# Mutational analysis of a minibinder against an RNase H type-1 domain

A tryptophan marks one end of the binding site on the target, an RNase H type-1 domain-containing protein. It closes a largely hydrophobic strand flanked by charged residues. All structures and outcomes here are computed predictions, not laboratory measurements.

Target sequence: MTQVYIDAATRQDPLQSACGIIFRHDSDIVEYGEYLGDIDNHHAEWQSLIIALRLSLQNNYTSLLIKTDSKIVADSIHKKFVRKEAYKIYLQEYLALEPQFELVIIDWIPRTENKHADTIARRTLNRYS

Starting 85-residue binder: FDFAAFIRDGERELRRIYEANLRRAGSGSGRHLRRIEEAYLRLLRDFRELMRSLEENYAGSPELEGIAQHILDKFLAALARPVPQ

Computed backbone of the complex, before any changes:
């Protein structure tokens, strides 16, 4: 099973976001950071998930334990429902990607357990200042 | 919510599916039967590890039972899929 930690970092004035993703597969740890552009934190949290899923497929990781400190993302996936129209596209993308995996579990974790992904997200954001 | 009993019952269900997978394979090749066993042992190990993590992160939470059941259903569905020859 591949453990995937995801987090996003957002700053204001100007609005800028980035994601940080950590893959733990066997004994390997792989770090990934991506600048996401002028989007808010909620968009960034969802895009971090979708990017992590697409990268996992590229690396042939078919069984995922995805760890996020975003309760909204985790709850939305468990319920298969997103209230706000602006974020419905991400749930649709998730539901289209999930069947391509053998197993995908979203695990909500405390922020104190997600420091590595947070560090990568903030470093990535700072490079585009 | 009796989490220890939940884990025991979940492992029993996983084993039941594994045994059904073996019956469905019947007189399949030795390699195919080993792959079915390897898939079961891997999922069982992952399930046990995840249940330990869940207990640590959700101890005393009213959400524990719902989350544990959701995760178990995911493992049961994954094991029920055919194992390639």
């Amino acid at each position: 099973m591949t453990q995937v930690y995801i987090d996003a970092a957002t700053r204001q004035d100007p609005l800028q976001s980035a994601c940080g993703i950590i893959f733990r597969h066997d004994s390997d740890i792989v770090e990934y950071g991506e600048y996401l552009g002028d989007i808010d934190n909620h968009h960034a949290e969802w895009q971090s998930l979708i990017i992590a899923l697409r990268l996992s497929l590229q690396n042939n990781y078919t069984s995922l334990l995805i760890k996020t400190d975003s309760k909204i993302v985790a709850d939305s996936i468990h319920k298969k429902f997103v209230r706000k129209e602006a974020y419905k596209i991400y749930l649709q993308e998730y539901l289209a990607l999930e069947p391509q995996f053998e197993l995908v579990i979203i695990d909500w974790i405390p922020r104190t357990e997600n420091k590595h992904a947070d560090t990568i997200a903030r470093r990535t954001l700072n490079r585009y200042s | 919510f009796d989490f220890a009993a939940f884990i025991r019952d979940g492992e029993r269900e996983l084993r039941r599916i594994y045994e059904a997978n073996l019956r469905r394979a019947g007189s399949g090749s030795g390699r195919h039967l080993r792959r079915i066993e390897e898939a079961y042992l891997r999922l069982l190990r992952d399930f046990r590890e995840l249940m330990r993590s869940l207990e640590e992160n959700y101890a005393g939470s009213p959400e524990l039972e719902g989350i544990a059941q959701h995760i178990l259903d995911k493992f049961l569905a994954a094991l029920a899929r055919p194992v390639p020859q």

Binder helices 2 and 3 lie against the target strand from L103 to W108. Each variant is built on, and compared with, the best design so far, called the template.

## 1. A78S and R81V

Binder A78, in helix 3, rests on target L103, while loop residue R81 grazes target E102. Predicted binding with A78S and R81V is weaker than the template's. No reliable pose emerges, and the two mutations' effects cannot be separated.

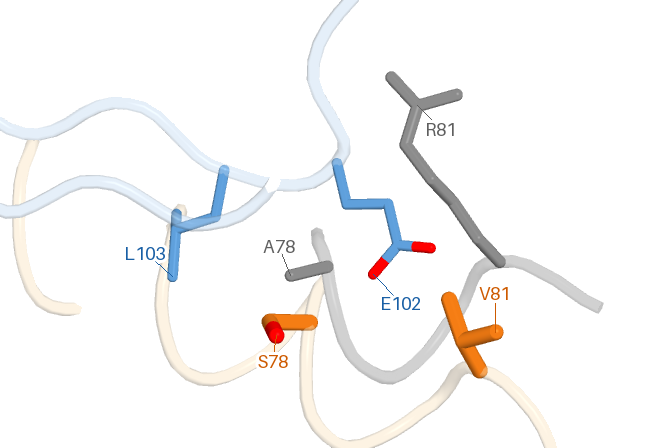
A78S and R81V, with old side chains gray, new ones orange, and target E102 and L103 blue. These views use one predicted model apiece and draw its polar contacts as dashes; a bond that most other predictions lack is treated as absent in the text.

## 2. K74Y

Binder K74, in helix 3, forms a salt bridge with target E98 and touches L103. Introduced into the template, K74Y produces a large loss in predicted binding. The binder's placement becomes uncertain, plausibly because tyrosine cannot replace the charge pair.

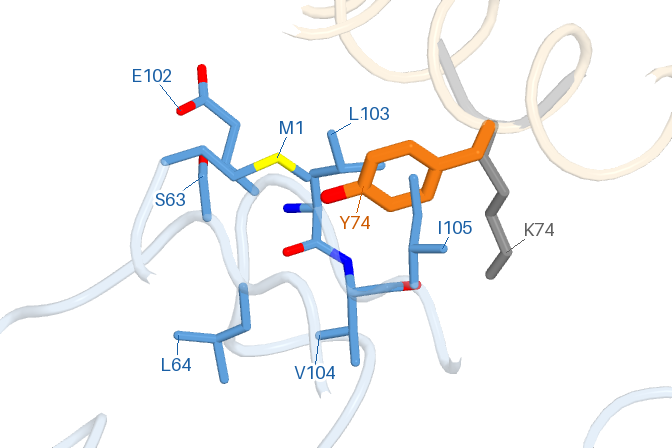
K74Y, overlaid on the template's pose, near target E102, L103 and I105.

## 3. K74H

K74H gives target E98 a histidine in place of its lysine partner. The mutation is predicted to weaken binding. Again there is no dependable pose, and a mostly neutral histidine probably complements glutamate poorly.

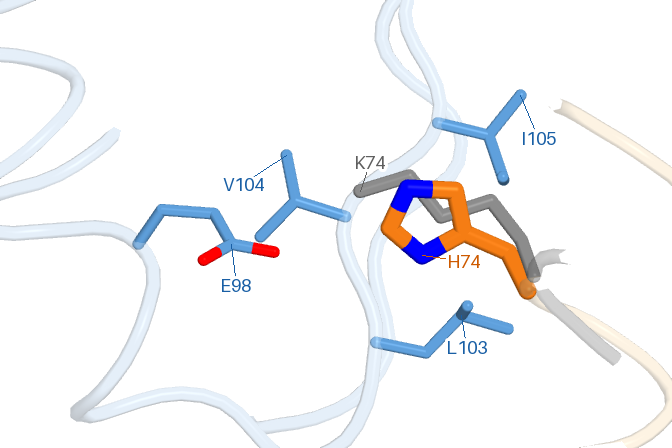
K74H with target E98, L103 and I105.

## 4. K74I

K74I places a branched hydrocarbon where lysine meets target E98 and L103. Modelled binding deteriorates, and the pose is unresolved. All three replacements sacrifice the positive charge, suggesting that nonpolar contact alone is insufficient here.

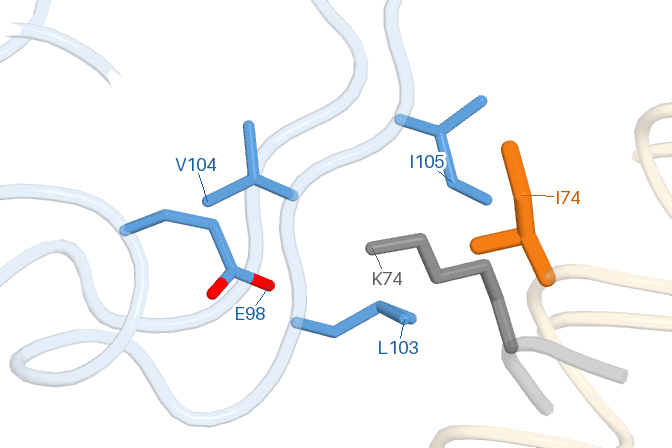
K74I with target E98, L103 and I105.

## 5. H70Y

Binder H70, in helix 3, lies against target H78. With H70Y, predicted binding goes up sharply, and this variant becomes the template.

Tyrosine keeps the H78 contact and hydrogen-bonds to the backbone of target I106. Its longer reach likely lets one side chain engage both the target's helix and its strand. Binder R81 also gains a hydrogen bond to the backbone of target P99, although some packing elsewhere is lost.

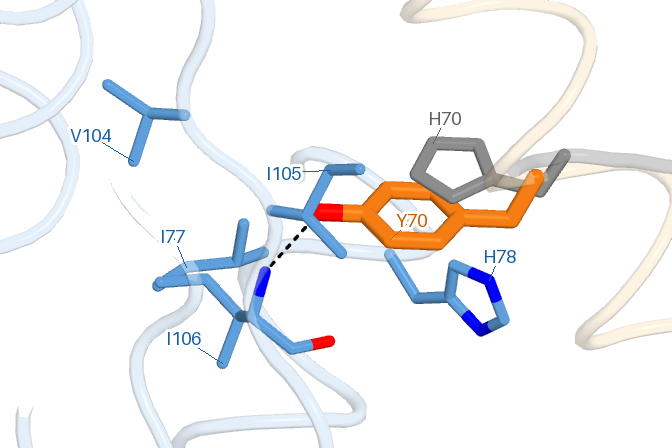
H70Y with target H78, I105 and I106.

## 6. S53Y

Binder S53, in helix 2, has no persistent contact with the target. S53Y is expected to strengthen the complex and is carried forward.

The tyrosine lies across target L65, K67 and D107 and hydrogen-bonds to D107, probably covering surface that serine cannot reach. Binder L43 now meets target E102, while the salt bridge from binder E63 to target K71 disappears.

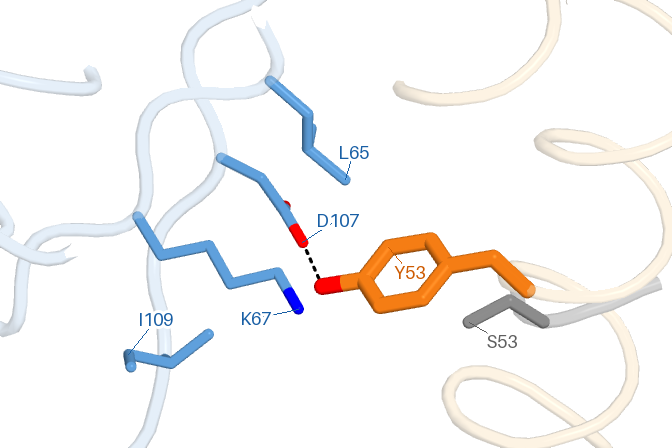
S53Y with target L65, K67 and D107.

## 7. Y53D and Y70R

Y53D and Y70R replace both new tyrosines, the first on target L65, K67 and D107, the second on target H78, I105 and I106. Computed binding is greatly weakened relative to the template.

The binder shifts, and its R70 hydrogen-bonds to the backbone of target H78 instead of I106. Binder D53 sits near the target's acidic D107 and E113. Charge repulsion and lost ring packing may both contribute.

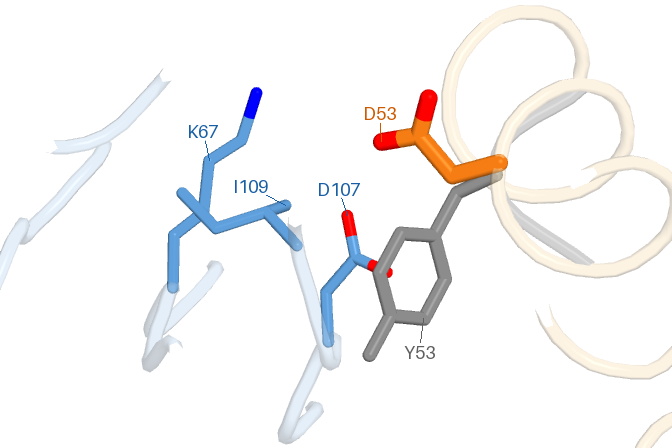
Y53D, with the template overlaid on the new pose, near target K67, D107 and I109.

## 8. R42K

Binder R42, in helix 2, leans on target E102 and forms a salt bridge with it. R42K produces essentially no net change in predicted binding, so arginine stays. Lysine preserves the bridge and hydrogen-bonds to target S63, suggesting that either positive side chain serves.

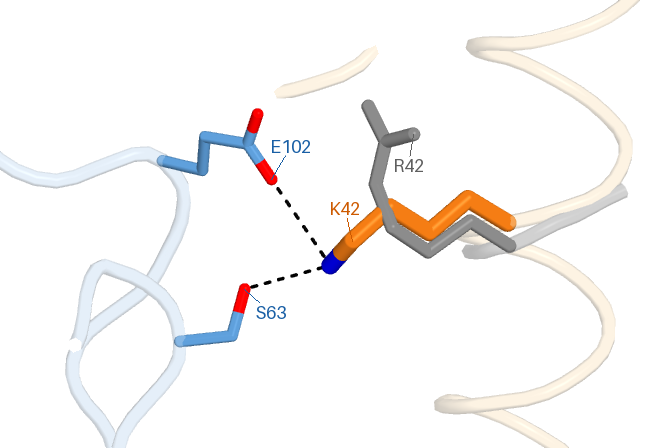
R42K with target S63 and E102.

## 9. A78G

In the current template, binder A78 only brushes target E102 and L103. A78G is predicted to weaken binding severely.

Glycine makes no lasting contact, and binder L43 leaves target E102. These small changes hardly explain so large a loss. Glycine's flexibility may destabilize the end of helix 3.

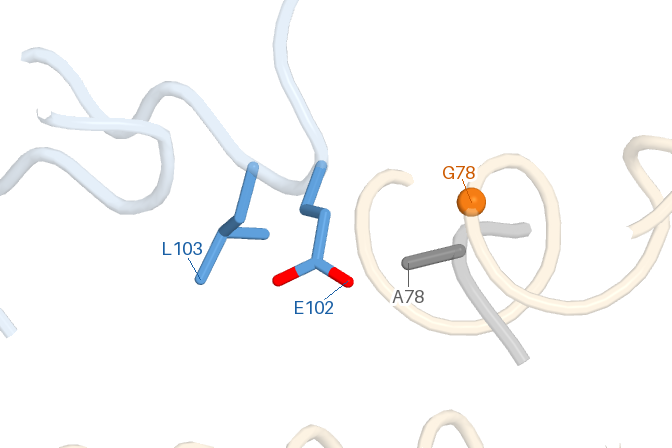
A78G with target E102 and L103.

## 10. Y53R and Y58D

Binder Y53 and Y58, in helix 2, both touch and hydrogen-bond to target D107, and Y53 also covers target L65 and K67. After Y53R and Y58D, modelled binding remains comparable, and the template is retained.

Binder R53 approaches the like charge of target K67, and binder D58 has no stable partner. The restored salt bridge from binder E63 to target K71 may compensate, but the contacts do not fully explain this tolerance.

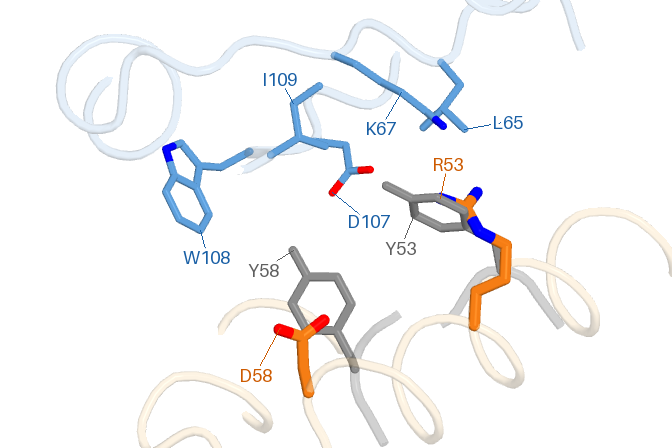
Y53R and Y58D with target L65, K67, D107 and W108.

## 11. R42H and Y70L

Binder R42 pairs with target E102, while binder Y70 spans target H78, I105 and I106. If R42H and Y70L are applied, predicted binding goes down steeply.

Histidine only skims target S63 and E102. Leucine still meets target H78 but has no hydroxyl for the backbone hydrogen bond. Either lost polar interaction, or both, could be responsible.

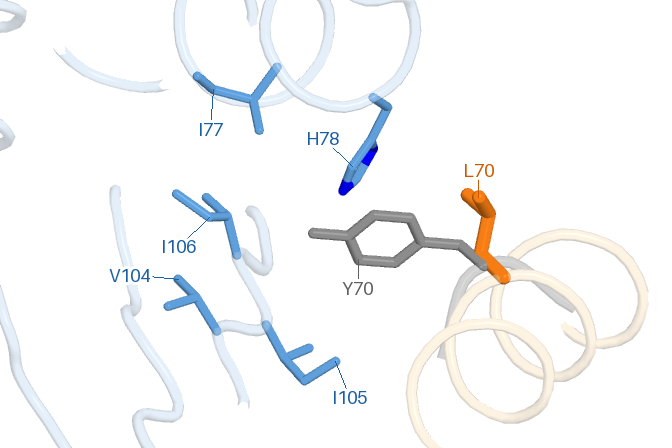
Y70L with target H78, I105 and I106.

## 12. F75Y

Binder F75, in helix 3, sits against target L103. F75Y is expected to weaken the complex substantially.

Tyrosine touches target L103 and I105, but binder L43, L50 and Y53 each lose some packing. The added hydroxyl probably suits this nonpolar patch poorly and may disturb the seating of helix 2.

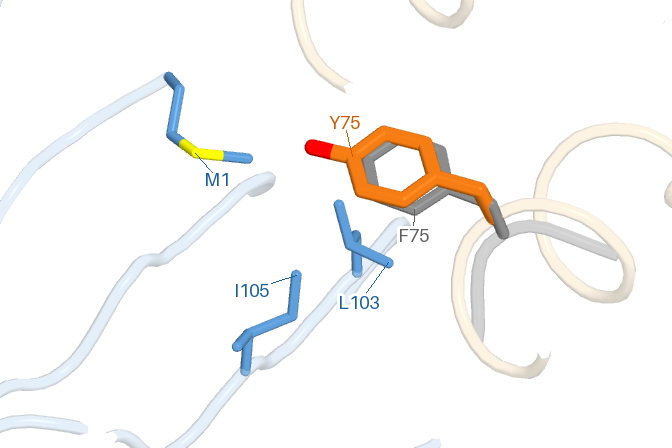
F75Y with target M1, L103 and I105.

## 13. A39K and F75V

A39K alters a helix 2 position with no regular target contact, and F75V shrinks the side chain on target L103. Predicted binding improves relative to the template, and both mutations are carried forward.

Valine keeps the L103 contact, while lysine only just reaches target E102. Binder L43, D46 and E49 gain contacts with target L103, S63 and M1, respectively. The smaller residue may let helix 2 settle, and the added charge may complement E102, but neither mutation is tested alone.

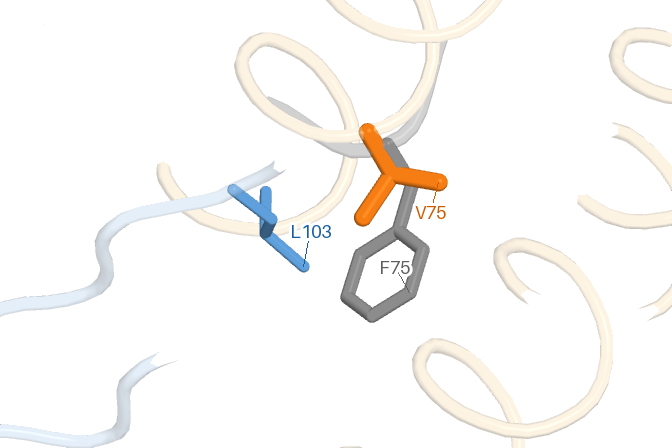
F75V with target L103.

## 14. I71G

Binder I71, in helix 3, contacts target I105. I71G produces no appreciable change in computed binding and is not adopted.

Glycine scarcely reaches I105, and binder L50 loses contact with target M1 and L65. Binder Y70 and K74 also cover I105, which may make the isoleucine dispensable.

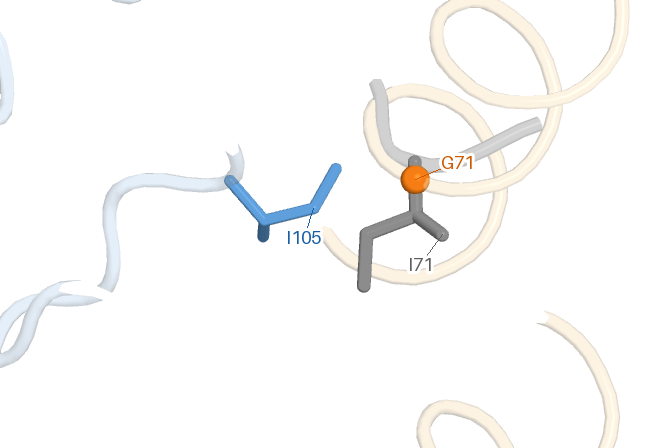
I71G with target I105.

## 15. Y58R

Binder Y58 rests on target D107 and hydrogen-bonds to it. Y58R is predicted to leave binding about the same, so tyrosine stays. Arginine forms a salt bridge with D107 and a hydrogen bond to the backbone of target W108, apparently an even exchange.

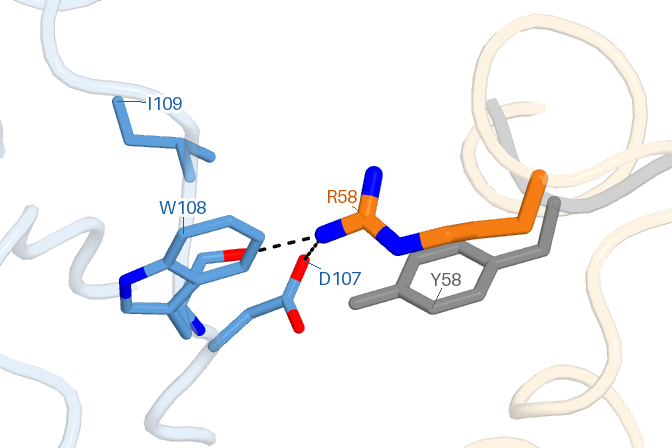
Y58R with target D107, W108 and I109.

## 16. D46Y

Binder D46, in helix 2, touches target M1 and L103 and hydrogen-bonds to target S63, close to the like charge of E102. After D46Y, predicted binding remains comparable, and the template stands.

Tyrosine contacts target M1, S63 and L103. Relief of repulsion may offset the lost hydrogen bond and reduced packing by binder L43 and E49.

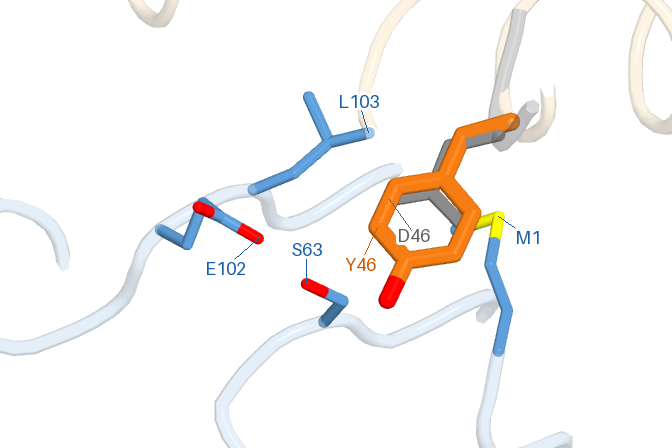
D46Y with target M1, S63, E102 and L103.

## Final design and target preferences

The best design is variant 13, which carries A39K, S53Y, H70Y and F75V. It has a confidently modelled interface and is predicted to bind far better than the starting binder.

Final sequence: FDFAAFIRDGERELRRIYEANLRRAGSGSGRHLRRIEEKYLRLLRDFRELMRYLEENYAGSPELEGIAQYILDKVLAALARPVPQ

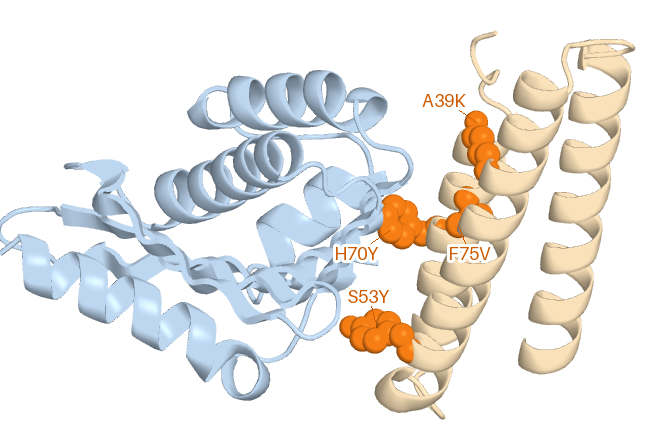
The final complex, with the target pale blue, the binder pale orange and side chains that differ from the start as orange spheres.

The predictions favor a binder that covers target L103 and I105 with nonpolar surface and adds polar anchors around them. The clearest anchors are a tyrosine at binder position 70, reaching target H78 and the I106 backbone, and a lysine at 74, paired with target E98. Tyrosine at binder position 53 improves on serine, although arginine is tolerated there alongside Y58D. Alanine is preferred at 78, and position 75 favors a nonpolar side chain, with valine doing well in combination with A39K.

Other binder positions are more permissive: 42 accepts arginine or lysine, 58 tyrosine or arginine, 46 aspartate or tyrosine, and 71 even glycine. The predictions disfavor removing the charge at 74, tyrosine at 75 and glycine at 78. They also disfavor both double mutations that remove Y70, one of which places an acid beside target D107.